Designing a minibinder against a bacterial DUF1573 domain-containing protein

The target is a bacterial DUF1573 domain-containing protein, or possibly one domain of it: MARGKVTHRYPIRNAGTEPISIRKIYTSCMCTTAALVKGGKTSEAYGMPGHTPIPTINVPMNPKEEAFIEVIFDPAAHGPAGVGPIERVVTIENSAGPPLELAFAALVSP

Starting binder: QPARSALLSESDVAELRRIYARLGLLAVAVPPPRMSYVEGVDTLTLEFPGPPGRPARTYARIALDSPELADFARRVLRRDARRYRRAARRQ

Predicted starting complex, target first:
């Protein structure tokens, strides 16, 4: 965990019958980025509010359409201060209602 | 307060998918093997296995501001508690 970056893709889907707009994607920590993977394309990586601007992206997801949120976590980003149990959250603001929060918890080794 | 959790059967997952479809939500696309809920917190956590070979947990959180999701979560947790109590009595 403390050596290499960790990559994970969360599959997501518009479960409904109306289009959803994905409005913003951002993370809880500078150590973590998230990108939208849709239609064979990967967006720029989005980071933590306050460290980088978080654009409004307004990407449509049609009914039943699937995509991925690709999360990259760098367990070494905080050096020794980053060792121990952690939780990181990726937030997807969208037009369907409350944000979708995708999270992971891990134990970072020295 | 500790989270209460339950395994989701195939029929539970099918019901959850129908609720998501009715509500028109953005959702995690794979079926979760379990859910958890903390009383007094208006969110449902759908738990997924983390990356292979790592001590990690992944999950999605959604608000329980829909009566349908809240009722679903409570039914599953109540059913699972009854099964556990029956199994304990046989031992």
């Amino acid at each position: 965990m403390a050596r290499g970056k960790v990559t994970h893709r969360y599959p997501i889907r518009n479960a409904g019958t109306e289009p959803i707009s994905i409005r913003k994607i951002y993370t809880s920590c500078m150590c973590t980025t998230a990108a939208l993977v849709k239609g064979g394309k990967t967006s720029e990586a989005y980071g933590m509010p306050g460290h980088t601007p978080i654009p409004t992206i307004n990407v449509p997801m049609n009914p039943k359409e699937e995509a991925f949120i690709e999360v990259i976590f760098d367990p070494a980003a905080h050096g020794p201060a980053g060792v121990g149990p952690i939780e990181r959250v990726v937030t997807i603001e969208n037009s369907a209602g409350p944000p979708l929060e995708l999270a992971f918890a891990a134990l970072v080794s020295p | 307060q500790p989270a209460r959790s339950a395994l989701l059967s195939e029929s539970d997952v099918a019901e959850l998918r129908r609720i998501y479809a009715r509500l028109g939500l953005l959702a995690v696309a794979v079926p979760p093997p379990r859910m958890s809920y903390v009383e007094g917190v208006d969110t449902l956590t759908l738990e997924f296995p983390g990356p292979p070979g790592r001590p990690a947990r992944t999950y999605a959180r959604i608000a329980l501001d829909s009566p349908e999701l809240a009722d679903f979560a409570r039914r599953v947790l109540r059913r699972d508690a009854r099964r556990y109590r029956r199994a304990a009595r046989r031992q």

All structures and effects here are predicted, and none is measured.

Q: Binder Leu26 rests on target Met61 and Asn94, while binder Ala29 touches target Pro11 and Ile12 and bonds to the Pro11 backbone. What do L26I and A29K do?

A: Predicted affinity decreases sharply relative to the reference, the best design so far, which here is the starting binder. The mutant has no reliable placement on the target, so contacts cannot show which replacement is responsible. Both are dropped.

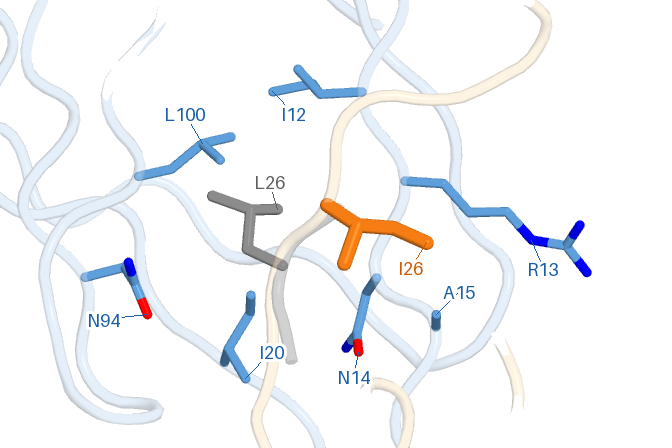
L26I near target Ile12, Ile20, Asn94 and Leu100, with the old side chain gray, the new one orange and target residues blue. Here and below, any dashes link polar atoms that lie close in one sampled model; the text counts only contacts that most of the models share.

Q: In a binder strand, Ala27 makes a backbone hydrogen bond to target Arg13, and Val28 grazes target Pro11, Ile12 and Leu102. What follows from A27L and V28L?

A: The pair is predicted to be harmful and is not kept. Leu27 reaches target Ala15, and Leu28 meets target Tyr10, Pro11 and Leu102, but binder Thr58 loses target Phe104 and binder Tyr59 loses target Glu87. Extra bulk on one strand may unseat the other.

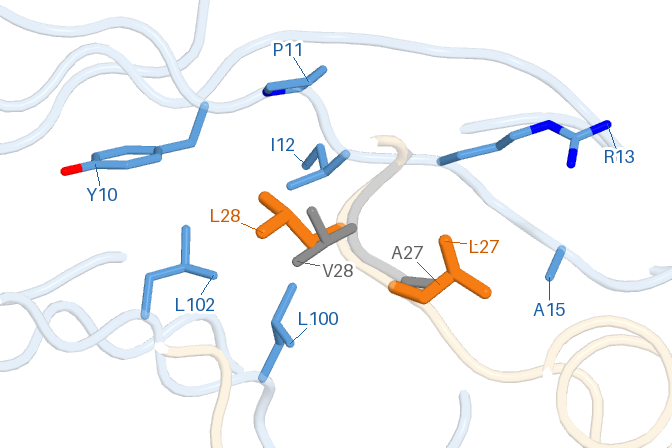
A27L and V28L with target Tyr10, Pro11, Ala15 and Leu102.

Q: Binder Ala21, in the first helix, only brushes target Ala15, Gly16 and Lys64, and binder Ala56, in a loop, skims target Ala105 and Ala106. How do A21E and A56F fare?

A: The mutant is predicted to bind more tightly and becomes the reference. Glu21 forms a salt bridge with target Lys64, and Phe56 lies against target Val6, His8, Phe104 and Ala106. The charge pair, the covering of a largely nonpolar patch, or both could account for the gain.

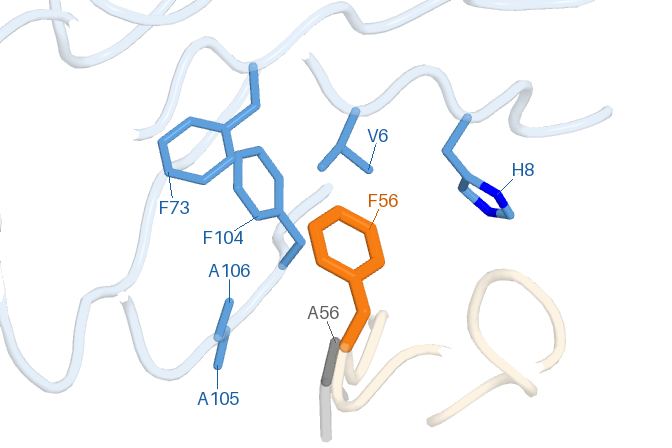
A56F among target Val6, His8, Phe104 and Ala106.

Q: Binder Leu26 sits against target Met61, Asn94 and Leu100, and binder Ala27 pairs with the backbone of target Arg13. What happens with L26K and A27L?

A: Predicted affinity decreases greatly, and the reference stays. The binder strand slips by one residue: Leu27 takes the old place of Leu26, while Lys26, Val28 and Val30 take over the backbone bonds to target Ala15, Arg13 and Pro11. The mostly hydrophobic pocket probably accepts leucine more readily than a charged lysine.

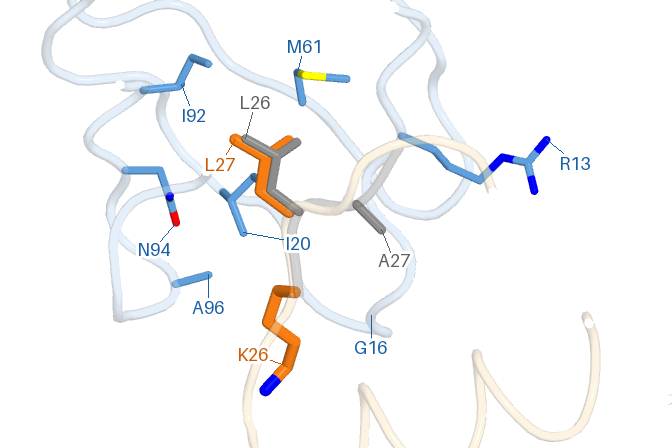
L26K and A27L with target Gly16, Ile20, Met61, Ile92 and Asn94.

Q: Binder Glu21 pairs with target Lys64, and the binder's loop residue Pro51 touches target His8. What is the effect of E21D with P51R?

A: The pair is predicted to be harmless but brings no gain, so it is not adopted. Asp21 keeps the salt bridge, while Arg51 finds no lasting partner. A shorter acid seems adequate, and a new contact between binder Thr58 and target His8 may make up for the proline.

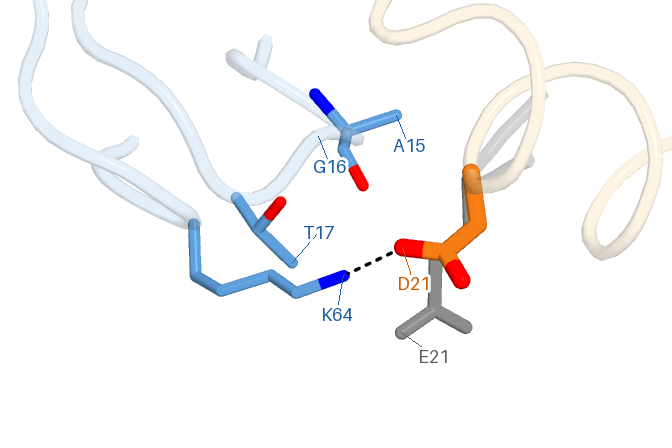
E21D beside target Ala15 and Lys64.

Q: Binder Pro55 grazes target Ala105 to Leu107. Binder Arg57 and Arg61 bond to the backbone of target Ala105 and Glu101 respectively, and Arg61 also forms a salt bridge with target Glu87. What about P55T, R57Q and R61Q?

A: This mutant is predicted to bind more weakly and is set aside. Both glutamines keep the backbone bonds and Thr55 stays peripheral, but the salt bridge disappears. That loss is a plausible cause, although the replacements cannot be judged separately.

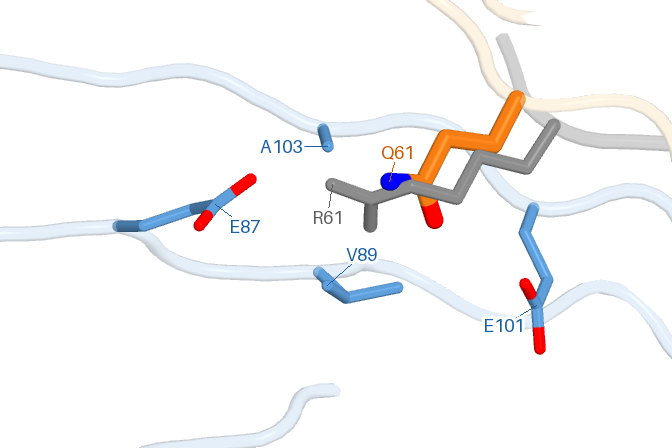
R61Q with target Glu87, Val89, Glu101 and Ala103.

Q: Binder Leu25 bonds to the backbone of target Ala15, and binder Leu26 contacts target Met61, Asn94 and Leu100. How does the design respond to L25Y and L26F?

A: Predicted affinity decreases, so both leucines stay. Tyr25 adds target Pro98, and Phe26 extends its reach to target Arg13, Asn14, Ile20 and Ile22. The contacts alone do not explain the decline, though the ring may crowd a pocket better sized for leucine.

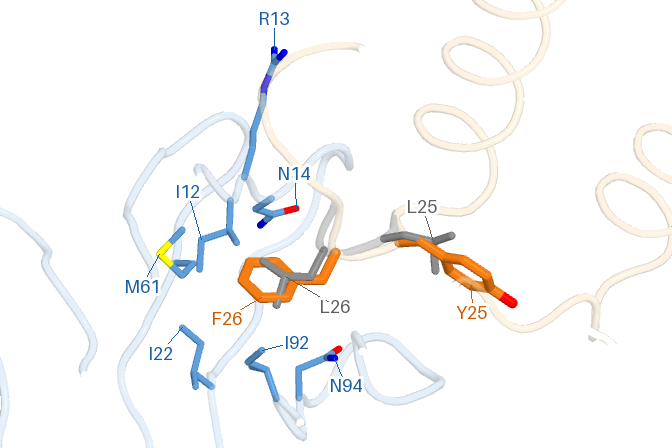
L26F and L25Y with target Arg13, Asn14, Ile22, Met61 and Asn94.

Q: Binder Glu21 pairs with target Lys64, binder Pro55 lies at the rim, and binder Tyr59 rests on target Ala103 and bonds to its backbone. What do E21R, P55G and Y59K bring?

A: The combination is predicted to be harmful and is discarded. Lys59 gains a salt bridge to target Glu87 but no longer rests on Ala103, and Gly55 remains marginal. Arg21 puts a positive charge beside target Lys64, so repulsion and the missing ring may both contribute.

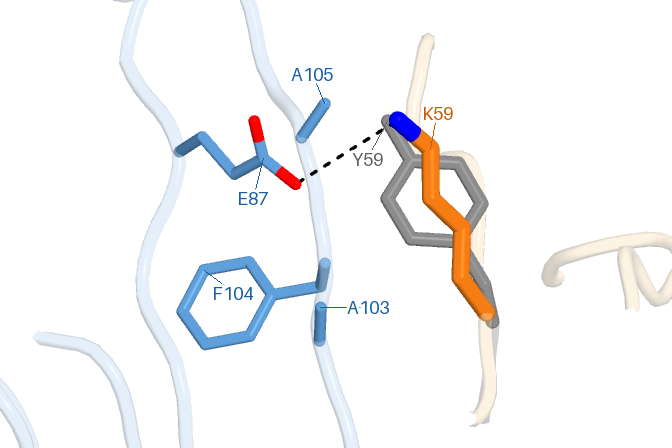
Y59K near target Glu87 and Ala103.

Q: Binder Ala29, in a loop, touches target Pro11 and Ile12 and shares a backbone bond with Pro11. What does A29W do alone?

A: Predicted affinity increases, and Trp29 joins the reference. The backbone bond survives, while the side chain now lies on target Arg13 and Ala15. The broad indole ring probably helps by covering surface that a methyl group cannot reach.

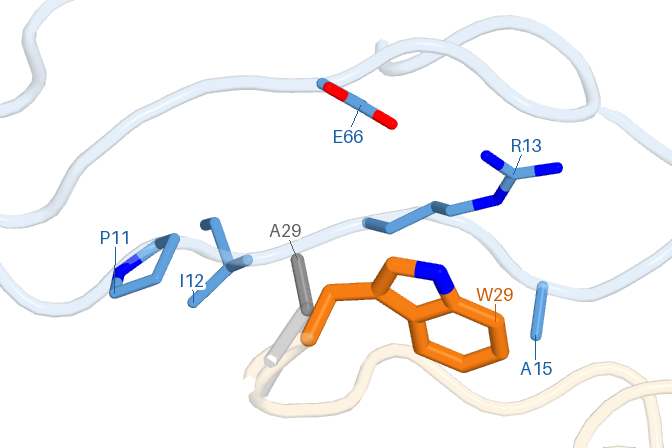
A29W with target Pro11, Arg13 and Ala15.

Q: Binder Val30 and Ala63 touch target Pro11 and Pro98 respectively. Binder Tyr59 now lies against target Glu87 and Ala103, with a hydrogen bond to the glutamate. How do V30I, Y59G and A63L turn out?

A: Together they are predicted to be harmful, and none is retained. Ile30 and Leu63 keep the same partners, but Gly59 holds only its backbone bond to Ala103, and binder Arg61 loses its salt bridge to Glu87. Removing the tyrosine is the likeliest cause, though it is not isolated.

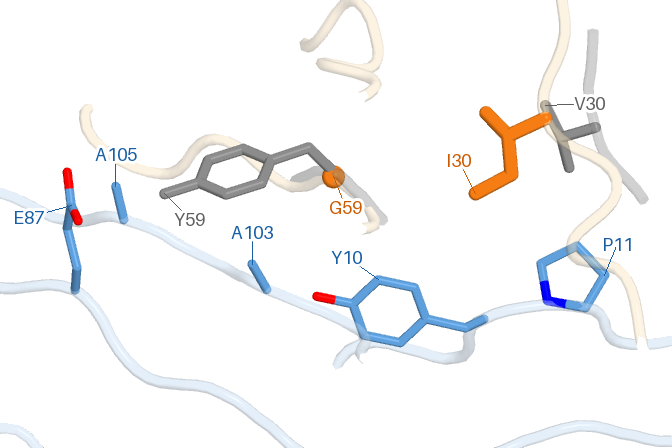
Y59G and V30I with target Pro11, Glu87 and Ala103.

Q: Binder Asp65, in a loop, hardly reaches target Pro98, and binder Ala70, in the second helix, has no regular target partner. What comes of D65V and A70V?

A: The pair is predicted to be helpful, and both carry forward. Val65 settles on Pro98, while Val70 stays out of the interface. A nonpolar side chain should suit the proline ring better than a carboxylate, but an indirect contribution from Val70 is also possible.

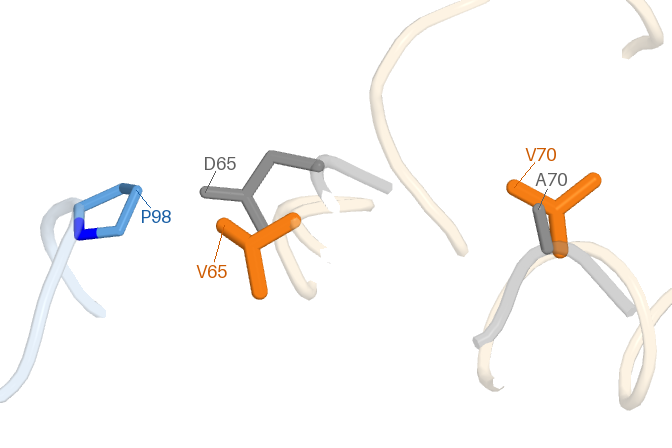
D65V and A70V, shown with target Pro98.

Q: Binder Leu26 now contacts target Ile12, Asn94 and Leu100, and binder Ala27 still pairs with target Arg13. What if L26F and A27L are combined?

A: The mutant is predicted to bind far more weakly, leaving the reference unchanged. No dependable bound arrangement emerges. Each replacement has already appeared in a poorer mutant, which suggests that this stretch of strand has little room for bulk.

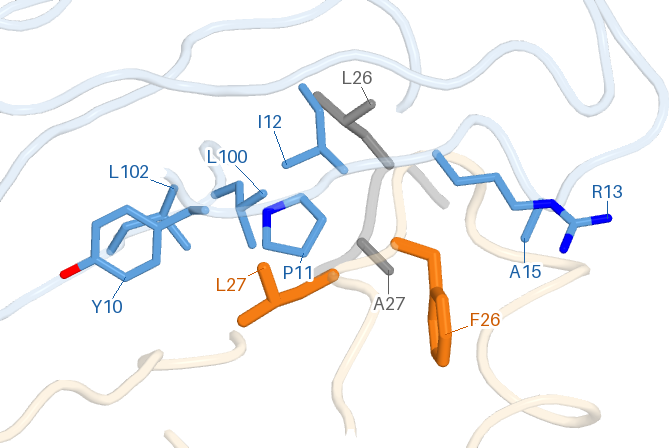
L26F and A27L with target Ile12, Arg13, Ala15 and Leu100.

Q: Binder Tyr20 lightly touches target Ala15, and binder Arg61 forms a salt bridge with target Glu87. Where do Y20R and R61W lead?

A: Predicted affinity decreases steeply, and neither is kept. Trp61 preserves the backbone bond to target Glu101 and spreads over target Glu87, Val89, Glu101 and Ala103, but it cannot form a salt bridge. This acidic patch probably prefers a positive charge. Arg20 still only skims Ala15, yet may share the blame.

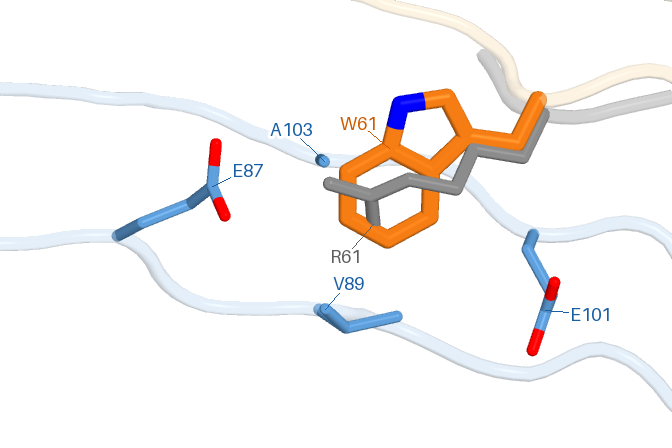
R61W among target Glu87, Val89, Glu101 and Ala103.

Q: Binder Leu25 bonds to the backbone of target Ala15, while binder Tyr59 rests on target Ala103 and hydrogen-bonds to target Glu87. What is the result of L25F and Y59W?

A: The mutant is predicted to bind more weakly and is dropped. Phe25 picks up target Pro98, and Trp59 adds target Phe104 and Ala105, but the hydrogen bond to Glu87 is gone. The tyrosine hydroxyl may be worth more than a larger ring, or an aromatic residue may be unwelcome at binder position 25.

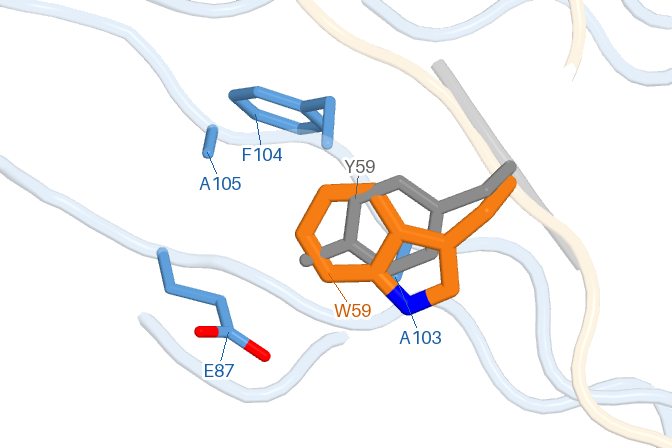
Y59W with target Glu87, Ala103, Phe104 and Ala105.

Q: Binder Ala27 meets target Arg13 through a backbone hydrogen bond. How does A27F fare by itself?

A: It is predicted to be very harmful, so alanine stays. Phe27 keeps the bond but gains no packing of its own, and binder Trp29 trades target Ala15 for target Pro11. The ring may compete with Trp29 for space. Mutants carrying Leu27 also do poorly without that tryptophan, so the size limit is probably more general.

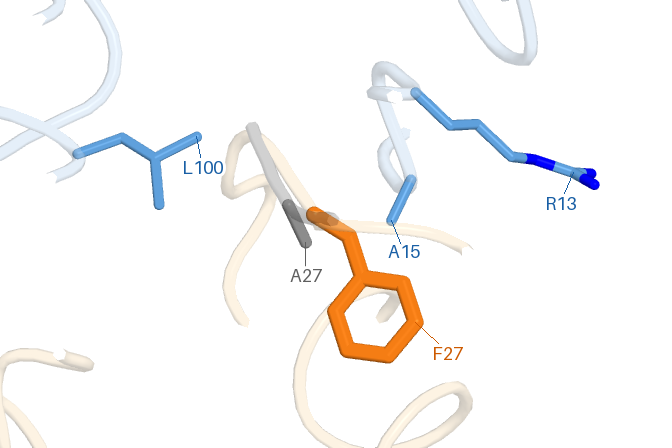
A27F near target Arg13, Ala15 and Leu100.

Q: Binder Tyr59 engages target Glu87 and Ala103, and binder Val65 leans on target Pro98. What do Y59K and V65I change?

A: Predicted affinity decreases, and the reference stands. Ile65 still touches Pro98, whereas Lys59 retains only the backbone bond to Ala103, this time without a salt bridge. Loss of the tyrosine's ring and hydroxyl is the likelier cause, though Ile65 cannot be cleared.

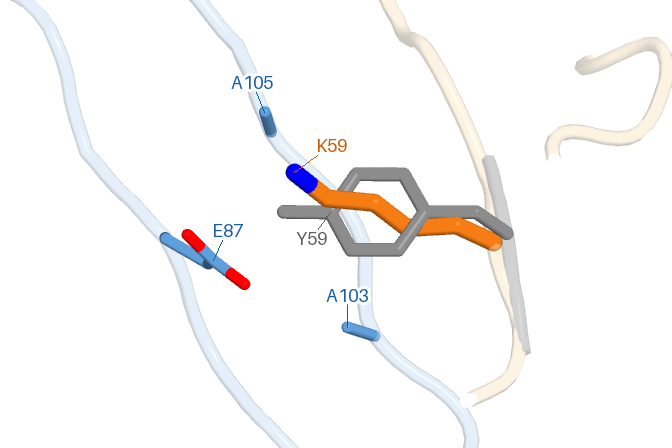
Y59K beside target Glu87, Ala103 and Ala105.

Q: Binder Tyr20, in the first helix, grazes target Ala15, and the binder's loop residues Pro32 and Asp42 make no persistent target contact. What happens with Y20L, P32E and D42P?

A: This mutant is predicted to bind more tightly and becomes the reference. Leu20 remains marginal, and Glu32 and Pro42 stay off the target, so their own contacts do not explain the gain. Binder Glu21, Val28 and Phe48 newly press against target Lys64, Pro11 and Tyr10 respectively, perhaps through a small adjustment of the binder's fold.

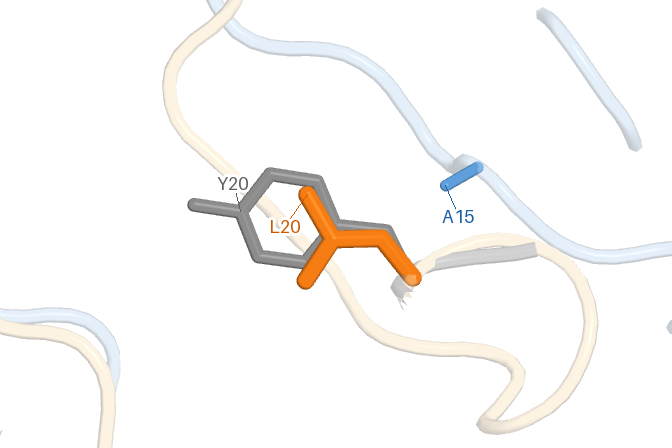
Y20L next to target Ala15.

Q: Binder Leu26 touches target Asn94 and Leu100, binder Ala27 pairs with target Arg13, and binder Thr58 lies on target His8 and Tyr10. What about L26Y, A27I and T58I?

A: The set is predicted to be strongly harmful and is rejected. The binder's position becomes too uncertain for contacts to be read. Crowding at binder positions 26 and 27 would fit the earlier mutants, while the role of Ile58 is unknown.

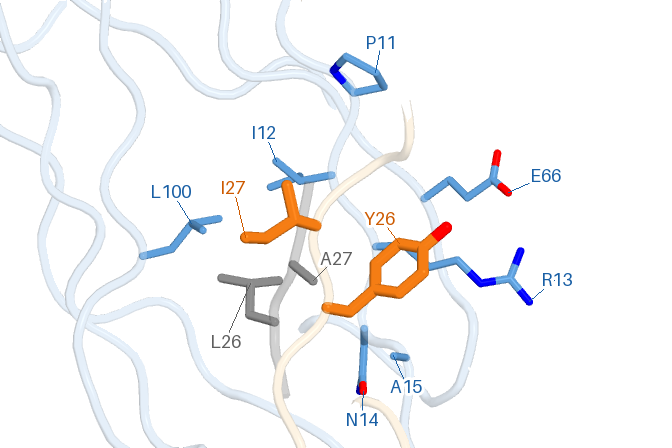
L26Y and A27I, overlaid on the reference's pose, with target Arg13, Ala15 and Leu100.

Q: Binder Glu21 lies against target Ala15 and Lys64 and forms a salt bridge with the lysine. What does E21Q do?

A: Predicted affinity is essentially unchanged, and Glu21 is kept. Gln21 still touches Ala15 and makes a hydrogen bond to Lys64 in place of the salt bridge. A neutral polar partner appears to be enough for this lysine.

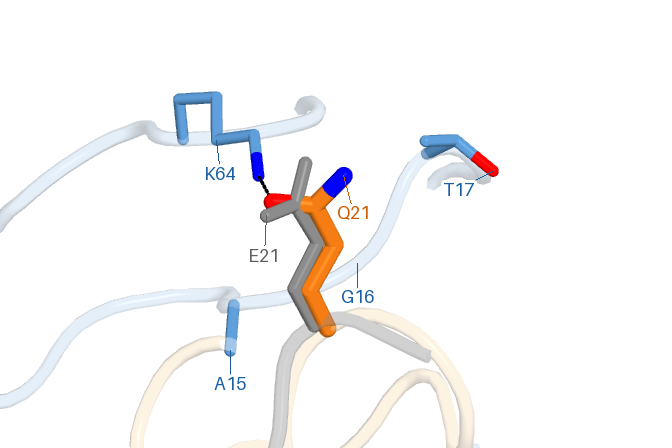
E21Q with target Ala15 and Lys64.

The best design overall carries Y20L, A21E, A29W, P32E, D42P, A56F, D65V and A70V. It is predicted to bind far more tightly than the starting binder, and its interface is modelled with confidence.

Final binder: QPARSALLSESDVAELRRILERLGLLAVWVPEPRMSYVEGVPTLTLEFPGPPGRPFRTYARIALVSPELVDFARRVLRRDARRYRRAARRQ

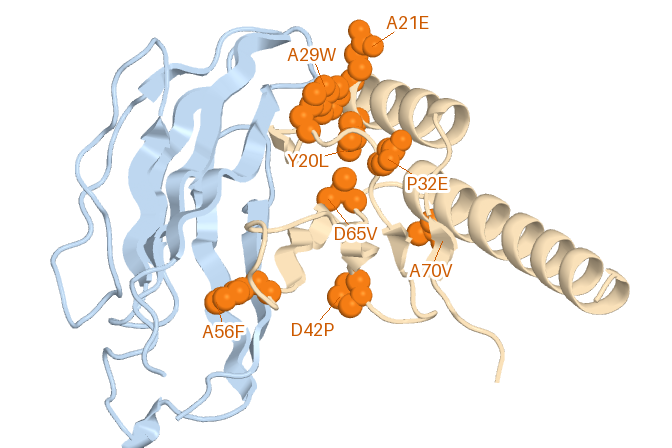
The whole final complex, with the target pale blue, the binder pale orange and the side chains that differ from the start as orange spheres.

The predictions favor a binder that pairs its backbone with two stretches of the target. Binder positions 25, 27 and 29 bond to target Ala15, Arg13 and Pro11, while binder positions 57, 59 and 61 bond to target Ala105, Ala103 and Glu101.

Along the first stretch, the favored binder residues are Leu26 in the pocket by target Asn94 and Leu100, a small Ala27, and a broad Trp29 over target Arg13 and Ala15. The last two preferences have the firmest support, since each is tested by a single replacement. Along the second, combined replacements point to an aromatic Phe56 near target Val6 and Phe104, Tyr59 with its hydrogen bond to target Glu87, and a positive Arg61 between target Glu87 and Glu101. At the edges, the predictions favor an acid or amide at binder position 21 facing target Lys64, and probably a nonpolar side chain at binder position 65 against target Pro98.

They argue against enlarging binder Ala27, putting a ring or a charge at position 26, giving up Tyr59 or Arg61, and placing a positive residue beside target Lys64. Touching more of the target is not enough in itself: added bulk is predicted to help where it covers open surface and leaves the backbone pairing and polar partners in place.